# Reading the interface of a minibinder against an HflD homolog

The target was the bacterial high frequency lysogenization protein HflD homolog.

Target sequence: MRHSDEDRTLALAGIFQAAALVRDLARTGQTAQDSMQASIHSLFLIDAEDVPDVFGGVSGVSRGLDILSAYVGQNKNPENMEVLSYVFTLMHLTKKFLRNNSMVDHVAESIQKLQRQKDYFDSLNSDETNLNSTVVSRLAEIYSETISTLQPRIMVKGEPAWLQQEAVVEKIRSLLLAGLRAAVLWNQVGGGRFQFLLRRKQYAAMAGSLLGDG

Starting binder sequence: MKKINGKYYVTDEELYDLLNGFAAYASFLYIPDREEKKKAVLGFLKKISKFFSLDLDYLKKKYKKVHKDFGKAFGLKPDDPNNLTGLLDDDR

In silico complex, binder last:
């Protein structure tokens, strides 16, 4: 399967988006609901042959594309450094995750089981205006059982008032899992830490182009 | 960079830019164990060495200078856990 620079840029934007949403939640207790929904739902849409559909189209990762388009590797802004820290740690952990076959299988099975439960609840409910808190809590449990056992742990920094609230922590863990999903996709489409660092300016330019189209 | 007869070549400016980006990656990747962090940094330099057919000791020296520049630009004090200037000095 051949993958375009657009596919790689979208996957990379997925990582940046999840990281930025985590930063927002940790600092303010809030994040963009449509962006969070797109990132979380990507966990259930596994299709490497159609990368934009994983995120519900380019608009589903528009926040990630925006941050990526502005990235030039020279910025003392602490908020940008936090996002980069989450992105790089997710890329690192994804390599460890992919080498752990039992953990990969456990996550895949857990997501598949949760998808069937989610589909059942969705079939019973005509009002789908909100992201299901039970789904978010279950995703957070999957993260805690698996990715949280790997080293290094992602150290989320922010306001203690928000980081002490279970609902906020569950959203953060769910988004970190979604970020890992985006990092797995990034590897599947020919990405890697070396590839990102080698071509980061080209990816930033492509991200800007994708935003202009969309 | 250029690809000539199946091999990739990098200019001095491109190599500096790549190593500067990697310095940011290494500094912001949280790995508390010093030997694990050293292994990760060395692993990346070995990839660069193989990909561009560059001497590894040359890359270690160049990376040390680039990381020192990076640390100054980001205000990393000598005792900052993210200051990795001396990370590769302990070779066996």
């Amino acid at each position: 399967m051949r993958h375009s620079d657009e596919d790689r840029t979208l996957a990379l934007a997925g990582i940046f988006q999840a990281a930025a949403l985590v930063r927002d939640l940790a600092r303010t207790g809030q994040t963009a609901q449509d962006s969070m929904q797109a990132s979380i739902h990507s966990l259930f849409l596994i299709d490497a042959e159609d990368v934009p559909d994983v995120f519900g189209g380019v608009s589903g990762v528009s926040r990630g594309l925006d941050i990526l388009s502005a990235y030039v590797g020279q910025n003392k802004n602490p908020e940008n450094m936090e996002v980069l820290s989450y992105v790089f740690t997710l890329m690192h952990l994804t390599k460890k995750f992919l080498r752990n076959n039992s953990m990969v299988d456990h996550v895949a099975e857990s997501i598949q089981k949760l998808q069937r439960q989610k589909d059942y609840f969705d079939s019973l409910n005509s009002d789908e205006t909100n992201l299901n808190s039970t789904v978010v809590s279950r995703l957070a449990e999957i993260y805690s059982e698996t990715i949280s056992t790997l080293q290094p742990r992602i150290m989320v920094k922010g306001e203690p008032a928000w980081l002490q609230q279970e609902a906020v922590v569950e959203k953060i863990r769910s988004l970190l899992l979604a970020g890992l999903r985006a990092a797995v996709l990034w590897n599947q489409v020919g990405g890697g830490r070396f590839q990102f660092l080698l071509r980061r300016k080209q990816y930033a330019a492509m991200a800007g182009s994708l935003l202009g189209d969309g | 960079m250029k690809k000539i007869n199946g091999k990739y070549y990098v200019t001095d400016e491109e190599l500096y830019d790549l190593l500067n980006g990697f310095a940011a990656y290494a500094s912001f990747l949280y790995i508390p164990d010093r030997e694990e962090k050293k292994k990760a940094v060395l692993g990346f330099l070995k990839k660069i060495s193989k990909f561009f057919s560059l001497d590894l000791d040359y890359l270690k020296k160049k990376y040390k200078k680039v990381h020192k520049d990076f640390g100054k630009a980001f205000g990393l004090k000598p005792d900052d856990p993210n200051n990795l200037t001396g990370l590769l000095d302990d070779d066996r």

Every structure and outcome here reflects a computed view of the interface, and none was measured in a laboratory.

## 1. Ile31Asn

Binding after Ile31Asn was predicted to be weaker, so the starting design remained the running best. Binder Ile31 lay in a loop and had no consistent contact with the target. The variant could not be placed reliably, so contacts did not explain the loss.

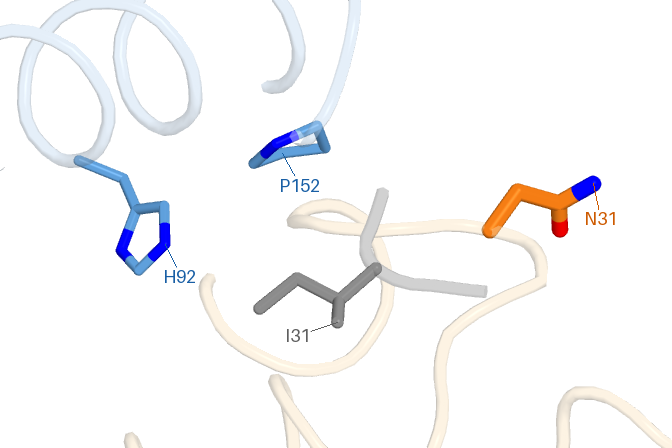
Ile31Asn is overlaid on the earlier design's pose near target His92 and Pro152, with the old side chain gray, the new one orange and target residues blue. Dashes in these pictures mark polar contacts in a single prediction; the description keeps to bonds found in a majority of the models.

## 2. Tyr30Gln

The mutation Tyr30Gln was computed to stabilize binding, and the variant became the running best. The binder's loop tyrosine had only grazed target Pro152. Glutamine hydrogen-bonded to target Ser85 and the backbone of Met155, made a backbone hydrogen bond to Thr89, and rested against Thr89 and Met155.

Nearby, binder Tyr25, Leu29 and Ile31 gained packing against target Leu197, Phe88 and His92, respectively. A slim amide that can both donate and accept hydrogen bonds probably suited this partly polar patch better than a bulky ring.

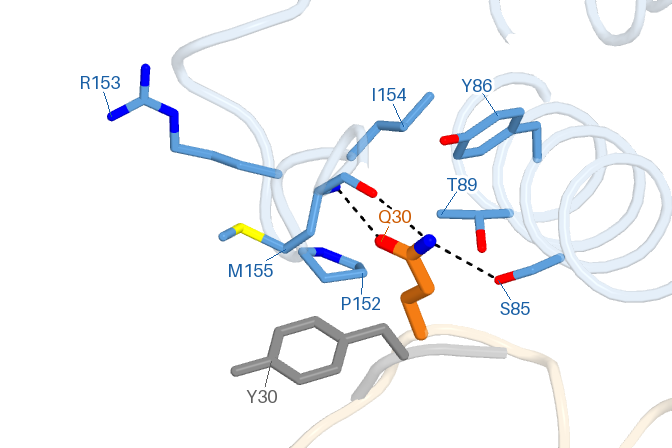
Tyr30Gln is shown with target residues including Ser85, Thr89, Pro152 and Met155.

## 3. Ala73Gly

Following Ala73Gly, predicted binding was essentially unaltered, and the mutation was not kept. Alanine, in the binder's third helix, had no lasting target contact. Glycine made a backbone hydrogen bond to target Lys76, and binder Phe28 met target Phe88. Glycine's poor helix propensity may have offset these gains.

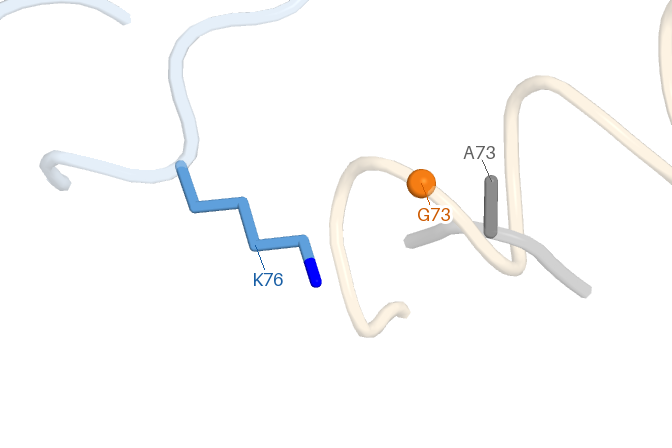
Ala73Gly is shown beside target Lys76.

## 4. Ala73Gln

Relative to the running best, Ala73Gln neither raised nor lowered the modelled affinity appreciably, so alanine stayed. Glutamine merely brushed target Gln74 and Lys76, while binder Phe28 gained contact with target Leu84 and Phe88. Since both a smaller and a larger residue were tolerated, this position probably contributed little.

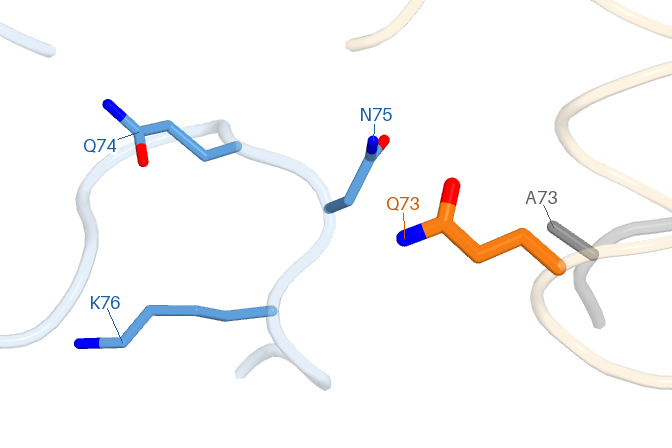
Ala73Gln is shown with target Gln74, Asn75 and Lys76.

## 5. Tyr25Leu

Binding after Tyr25Leu was expected to be weaker, and tyrosine was retained. From the binder's first helix, Tyr25 had lain against target Phe88, Arg193 and Leu197 and hydrogen-bonded to Arg193. Leucine reached the same residues but lost the hydrogen bond. Hydrophobic bulk alone therefore seemed a poor substitute for an aromatic ring with a polar tip.

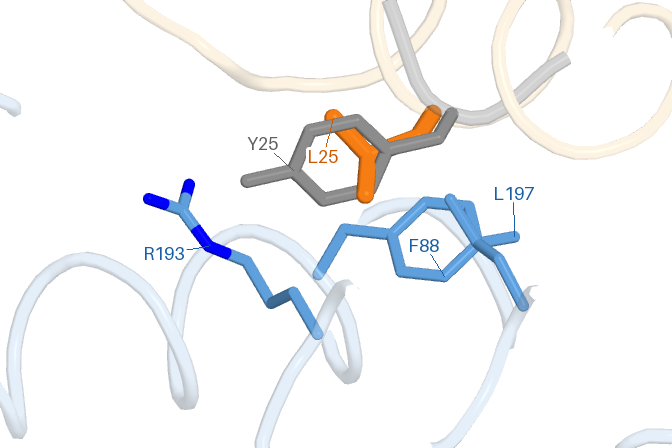
Tyr25Leu is shown among target Phe88, Arg193 and Leu197.

## 6. Gly21Gln

For Gly21Gln, the computed verdict was roughly neutral, and the running best stood. Glycine, in the binder's first helix, had made only glancing contact with target Leu197 and Arg200. Glutamine lay along Arg200 and hydrogen-bonded to it and to target Tyr71. However, binder Asp17 lost a salt bridge to target Lys201, so the polar gains and losses may have cancelled.

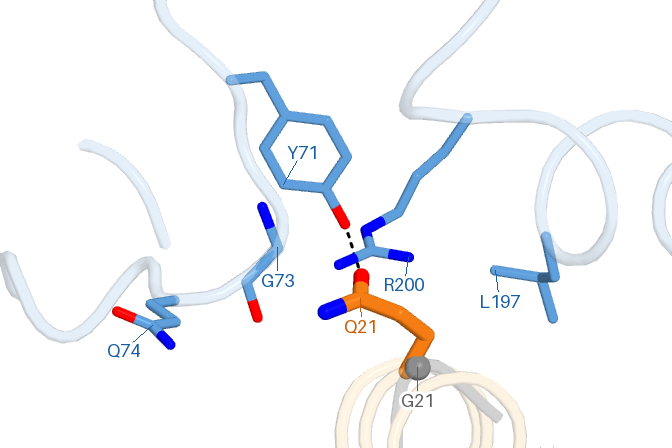
Gly21Gln is shown with target residues including Tyr71, Leu197 and Arg200.

## 7. Leu29Val

Following Leu29Val, predicted binding was greatly enhanced, and the mutation joined Tyr30Gln in the running best. The binder's loop leucine had touched target Phe88, Thr89 and His92, whereas valine touched only Phe88. Binder Ile48 gained packing against target Phe194, while binder Leu18, Ile31 and Phe51 lost it with target Leu197, Pro152 and Phe194, respectively.

These contacts did not readily explain so large a gain. One possibility was that a compact side chain, branched at its beta carbon, gave the loop a better shape for this surface.

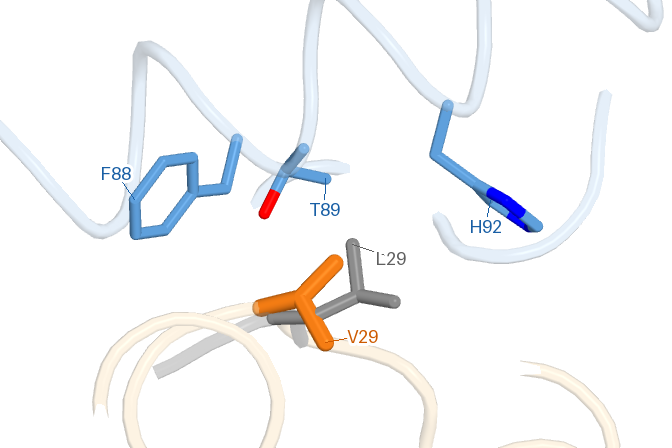
Leu29Val is shown with target Phe88, Thr89 and His92.

## 8. Gly21Leu

Relative to the running best, Gly21Leu lowered the predicted affinity sharply, and glycine stayed. Leucine pressed against target Leu197 and Arg200, which glycine had scarcely reached. Binder Leu18 regained contact with target Leu197, but binder Tyr25 lost it.

Size alone was an unlikely cause, because glutamine had been tolerated here in an earlier background. A forked, nonpolar side chain may have crowded its neighbors while offering none of glutamine's compensating hydrogen bonds.

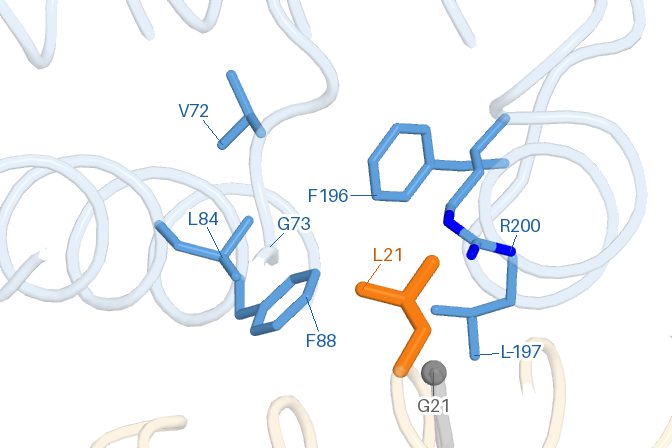
Gly21Leu is shown with target residues including Phe88, Leu197 and Arg200.

## 9. Leu18Ile + Ala24Glu + Phe74Tyr

Binding after Leu18Ile + Ala24Glu + Phe74Tyr was predicted to be stronger, and all three mutations were carried forward. In the binder's first helix, Ile18 preserved leucine's contact with target Leu198. Glu24 replaced an alanine that had skimmed target Phe88, and it formed a hydrogen bond to target Tyr71 and a salt bridge with Arg200. In the third helix, binder Tyr74 kept phenylalanine's packing against target Lys76 and Met81 but lost Asn75.

Pairing a carboxylate with an arginine was a plausible source of the gain, but no variant separated the three mutations.

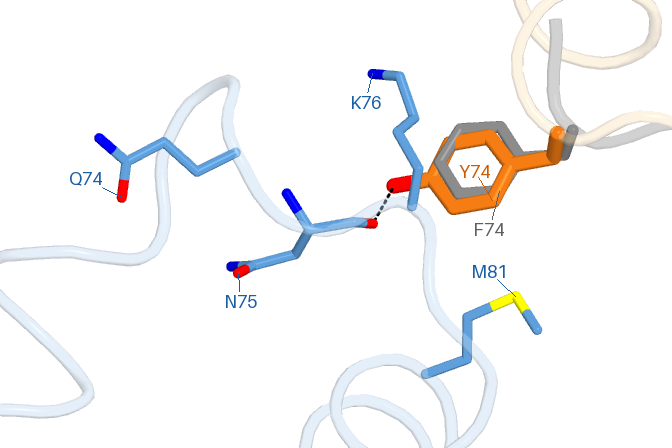
Phe74Tyr is shown with target Gln74, Asn75, Lys76 and Met81.

## 10. Gly21Gln + Phe52Tyr + Tyr74Glu

The combination Gly21Gln + Phe52Tyr + Tyr74Glu was computed to destabilize binding and was set aside. Binder Gln21 turned glycine's faint contacts into packing against target Leu197 and Arg200, with a hydrogen bond to the latter. In the binder's second helix, Tyr52 lost phenylalanine's hold on target Leu198. Binder Glu74 exchanged ring packing against target Lys76 and Met81 for a salt bridge with Lys76.

Elsewhere, binder Met1 left target Leu198, and binder Asp17 lost contacts with target Arg200 and Lys201, although binder Phe22, Glu24 and Glu36 gained others. Reduced hydrophobic coverage may have outweighed the gains, but no single mutation could be blamed.

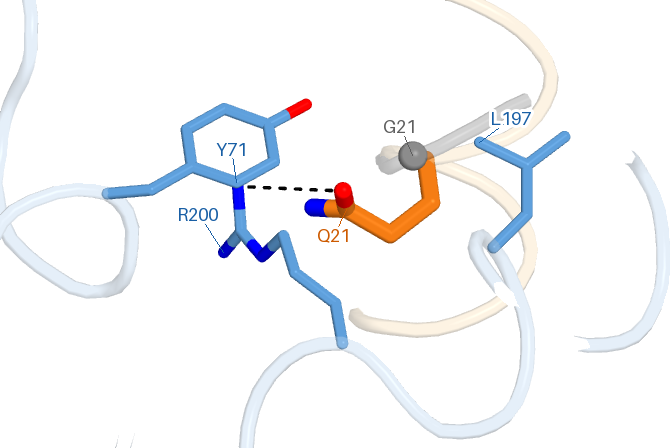
Gly21Gln is shown with target Tyr71, Leu197 and Arg200.

## 11. Phe22Leu

Following Phe22Leu, modelled binding was about the same, and phenylalanine remained. Either side chain reached target Leu197 from the binder's first helix, suggesting that this contact did not require a ring. Binder Tyr25 lost its packing with Leu197, while binder Glu24 settled against target Tyr71, and binder Val29 and Glu36 engaged target His92.

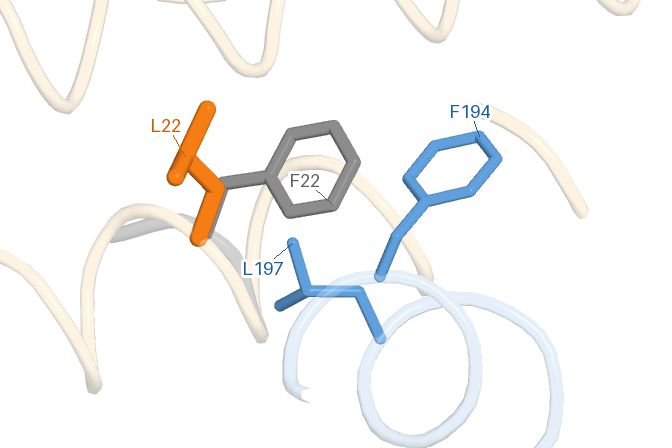
Phe22Leu is shown beside target Phe194 and Leu197.

## 12. Val29Lys

Compared with the running best, Val29Lys greatly lowered the expected affinity and was dropped. Lysine kept valine's contact with target Phe88 and added His92, but it brought a positive charge close to target Arg193. Repulsion was the likeliest cause, perhaps compounded by binder Phe28 losing contact with target Phe88. Gains elsewhere, including a salt bridge from binder Glu24 to target Lys76, apparently could not compensate.

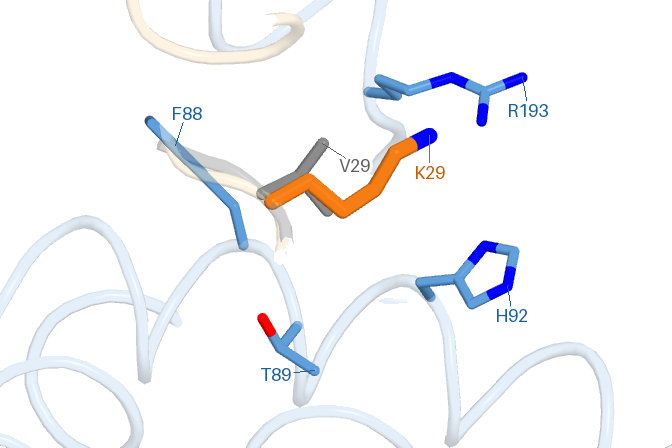
Val29Lys is shown with target Phe88, Thr89, His92 and Arg193.

## 13. Val29Ile

Binding after Val29Ile was predicted to be much the same, so valine stayed. Like lysine, isoleucine retained target Phe88 and added His92, and binder Glu24 again paired with target Lys76. This similarity supported charge as lysine's problem. It also suggested that touching His92 had not been leucine's drawback, and that the position preferred the nonpolar, beta-branched shape shared by valine and isoleucine.

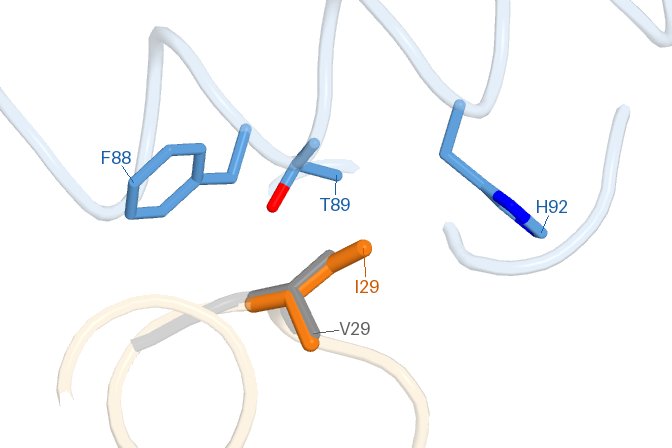
Val29Ile is shown with target Phe88, Thr89 and His92.

## 14. Gly71Val

The mutation Gly71Val was computed to stabilize binding and entered the running best. Neither residue at this site in the binder's third helix made persistent target contact, although binder Phe22 gained packing against target Phe194. The benefit was presumably indirect: replacing a flexible glycine may have steadied the binder's fold.

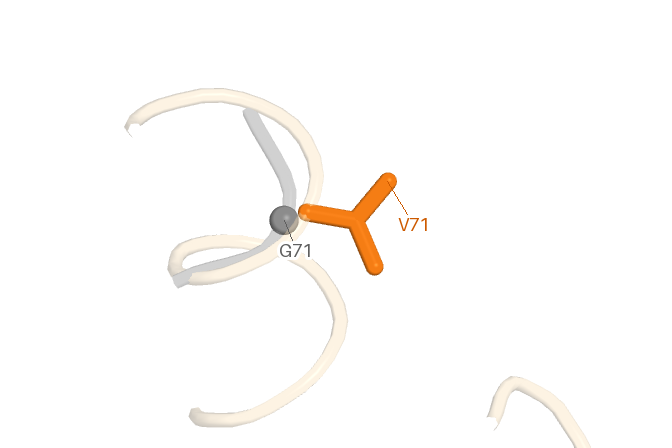
Gly71Val is shown with no target residue near enough to be drawn.

## 15. Asn20Val + Tyr25Lys + Asn82His

Following Asn20Val + Tyr25Lys + Asn82His, predicted binding was severely reduced, and none was kept. Binder Val20, in the first helix, only skimmed target Arg200, as asparagine had. In a binder loop, His82 firmed up asparagine's faint contact with target Met81. Binder Lys25 retained target Phe88 but lost tyrosine's packing with Arg193 and Leu197, and it placed a like charge beside Arg193 instead of a hydrogen bond.

Binder Phe22, Gln30 and Ile31 also lost some packing, while Leu76 gained some. Damage from Tyr25Lys would fit both Tyr25Leu and Val29Lys, though this trial did not isolate it.

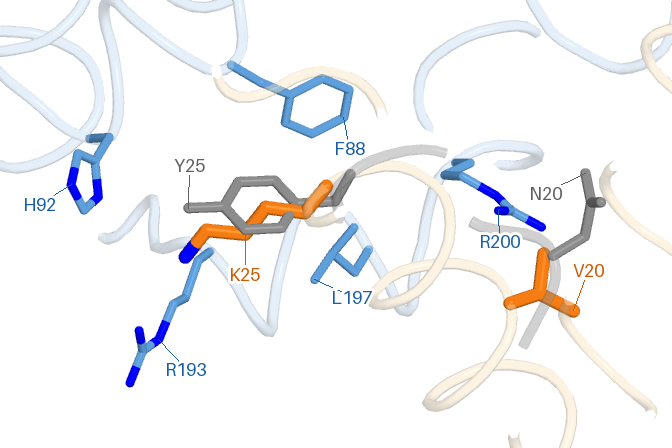
Tyr25Lys and Asn20Val are shown with target Phe88, His92, Arg193, Leu197 and Arg200.

## The overall best and what the predictions favored

The best design carried Leu18Ile + Ala24Glu + Leu29Val + Tyr30Gln + Gly71Val + Phe74Tyr. Its predicted binding was far better than that of the start, and its interface was modelled with confidence.

Final binder sequence: MKKINGKYYVTDEELYDILNGFAEYASFVQIPDREEKKKAVLGFLKKISKFFSLDLDYLKKKYKKVHKDFVKAYGLKPDDPNNLTGLLDDDR

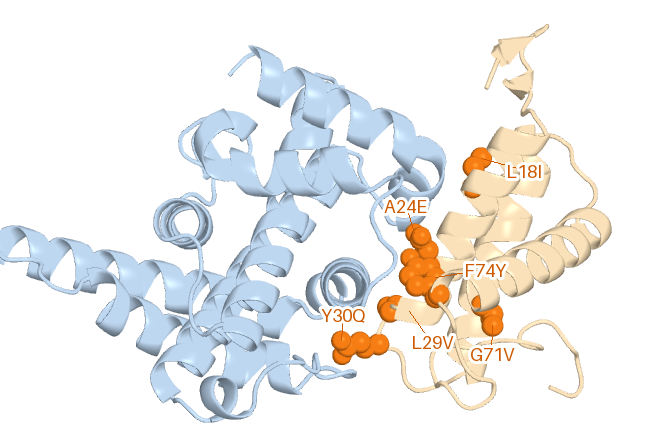
The final complex is shown with the target pale blue, the binder pale orange and the side chains that differ from the start as orange spheres.

The predictions favored broad hydrophobic coverage. Binder Met1, Ile18, Phe22, Phe44, Ile48, Phe51 and Phe52 covered the patch formed by target Phe194, Leu197 and Leu198. Binder Phe28 spanned target Met81, Leu84 and Phe88, while binder Tyr74 lay against target Lys76 and Met81. Most of these roles came from the modelled structure and were not tested singly.

The clearest preferences on the binder were tyrosine at 25 for packing and hydrogen bonding with target Arg193, valine or isoleucine at 29 against target Phe88, and glutamine at 30 for target Ser85, Thr89 and Met155. Glutamate at 24, facing target Tyr71 and Arg200, was favored as part of a combination, and valine was preferred to glycine at 71 without direct contact.

The predictions argued against positive charge near target Arg193, against leucine at binder positions 21, 25 and 29, and, more tentatively, against giving up packing on target Leu198 and Met81 for more polar side chains.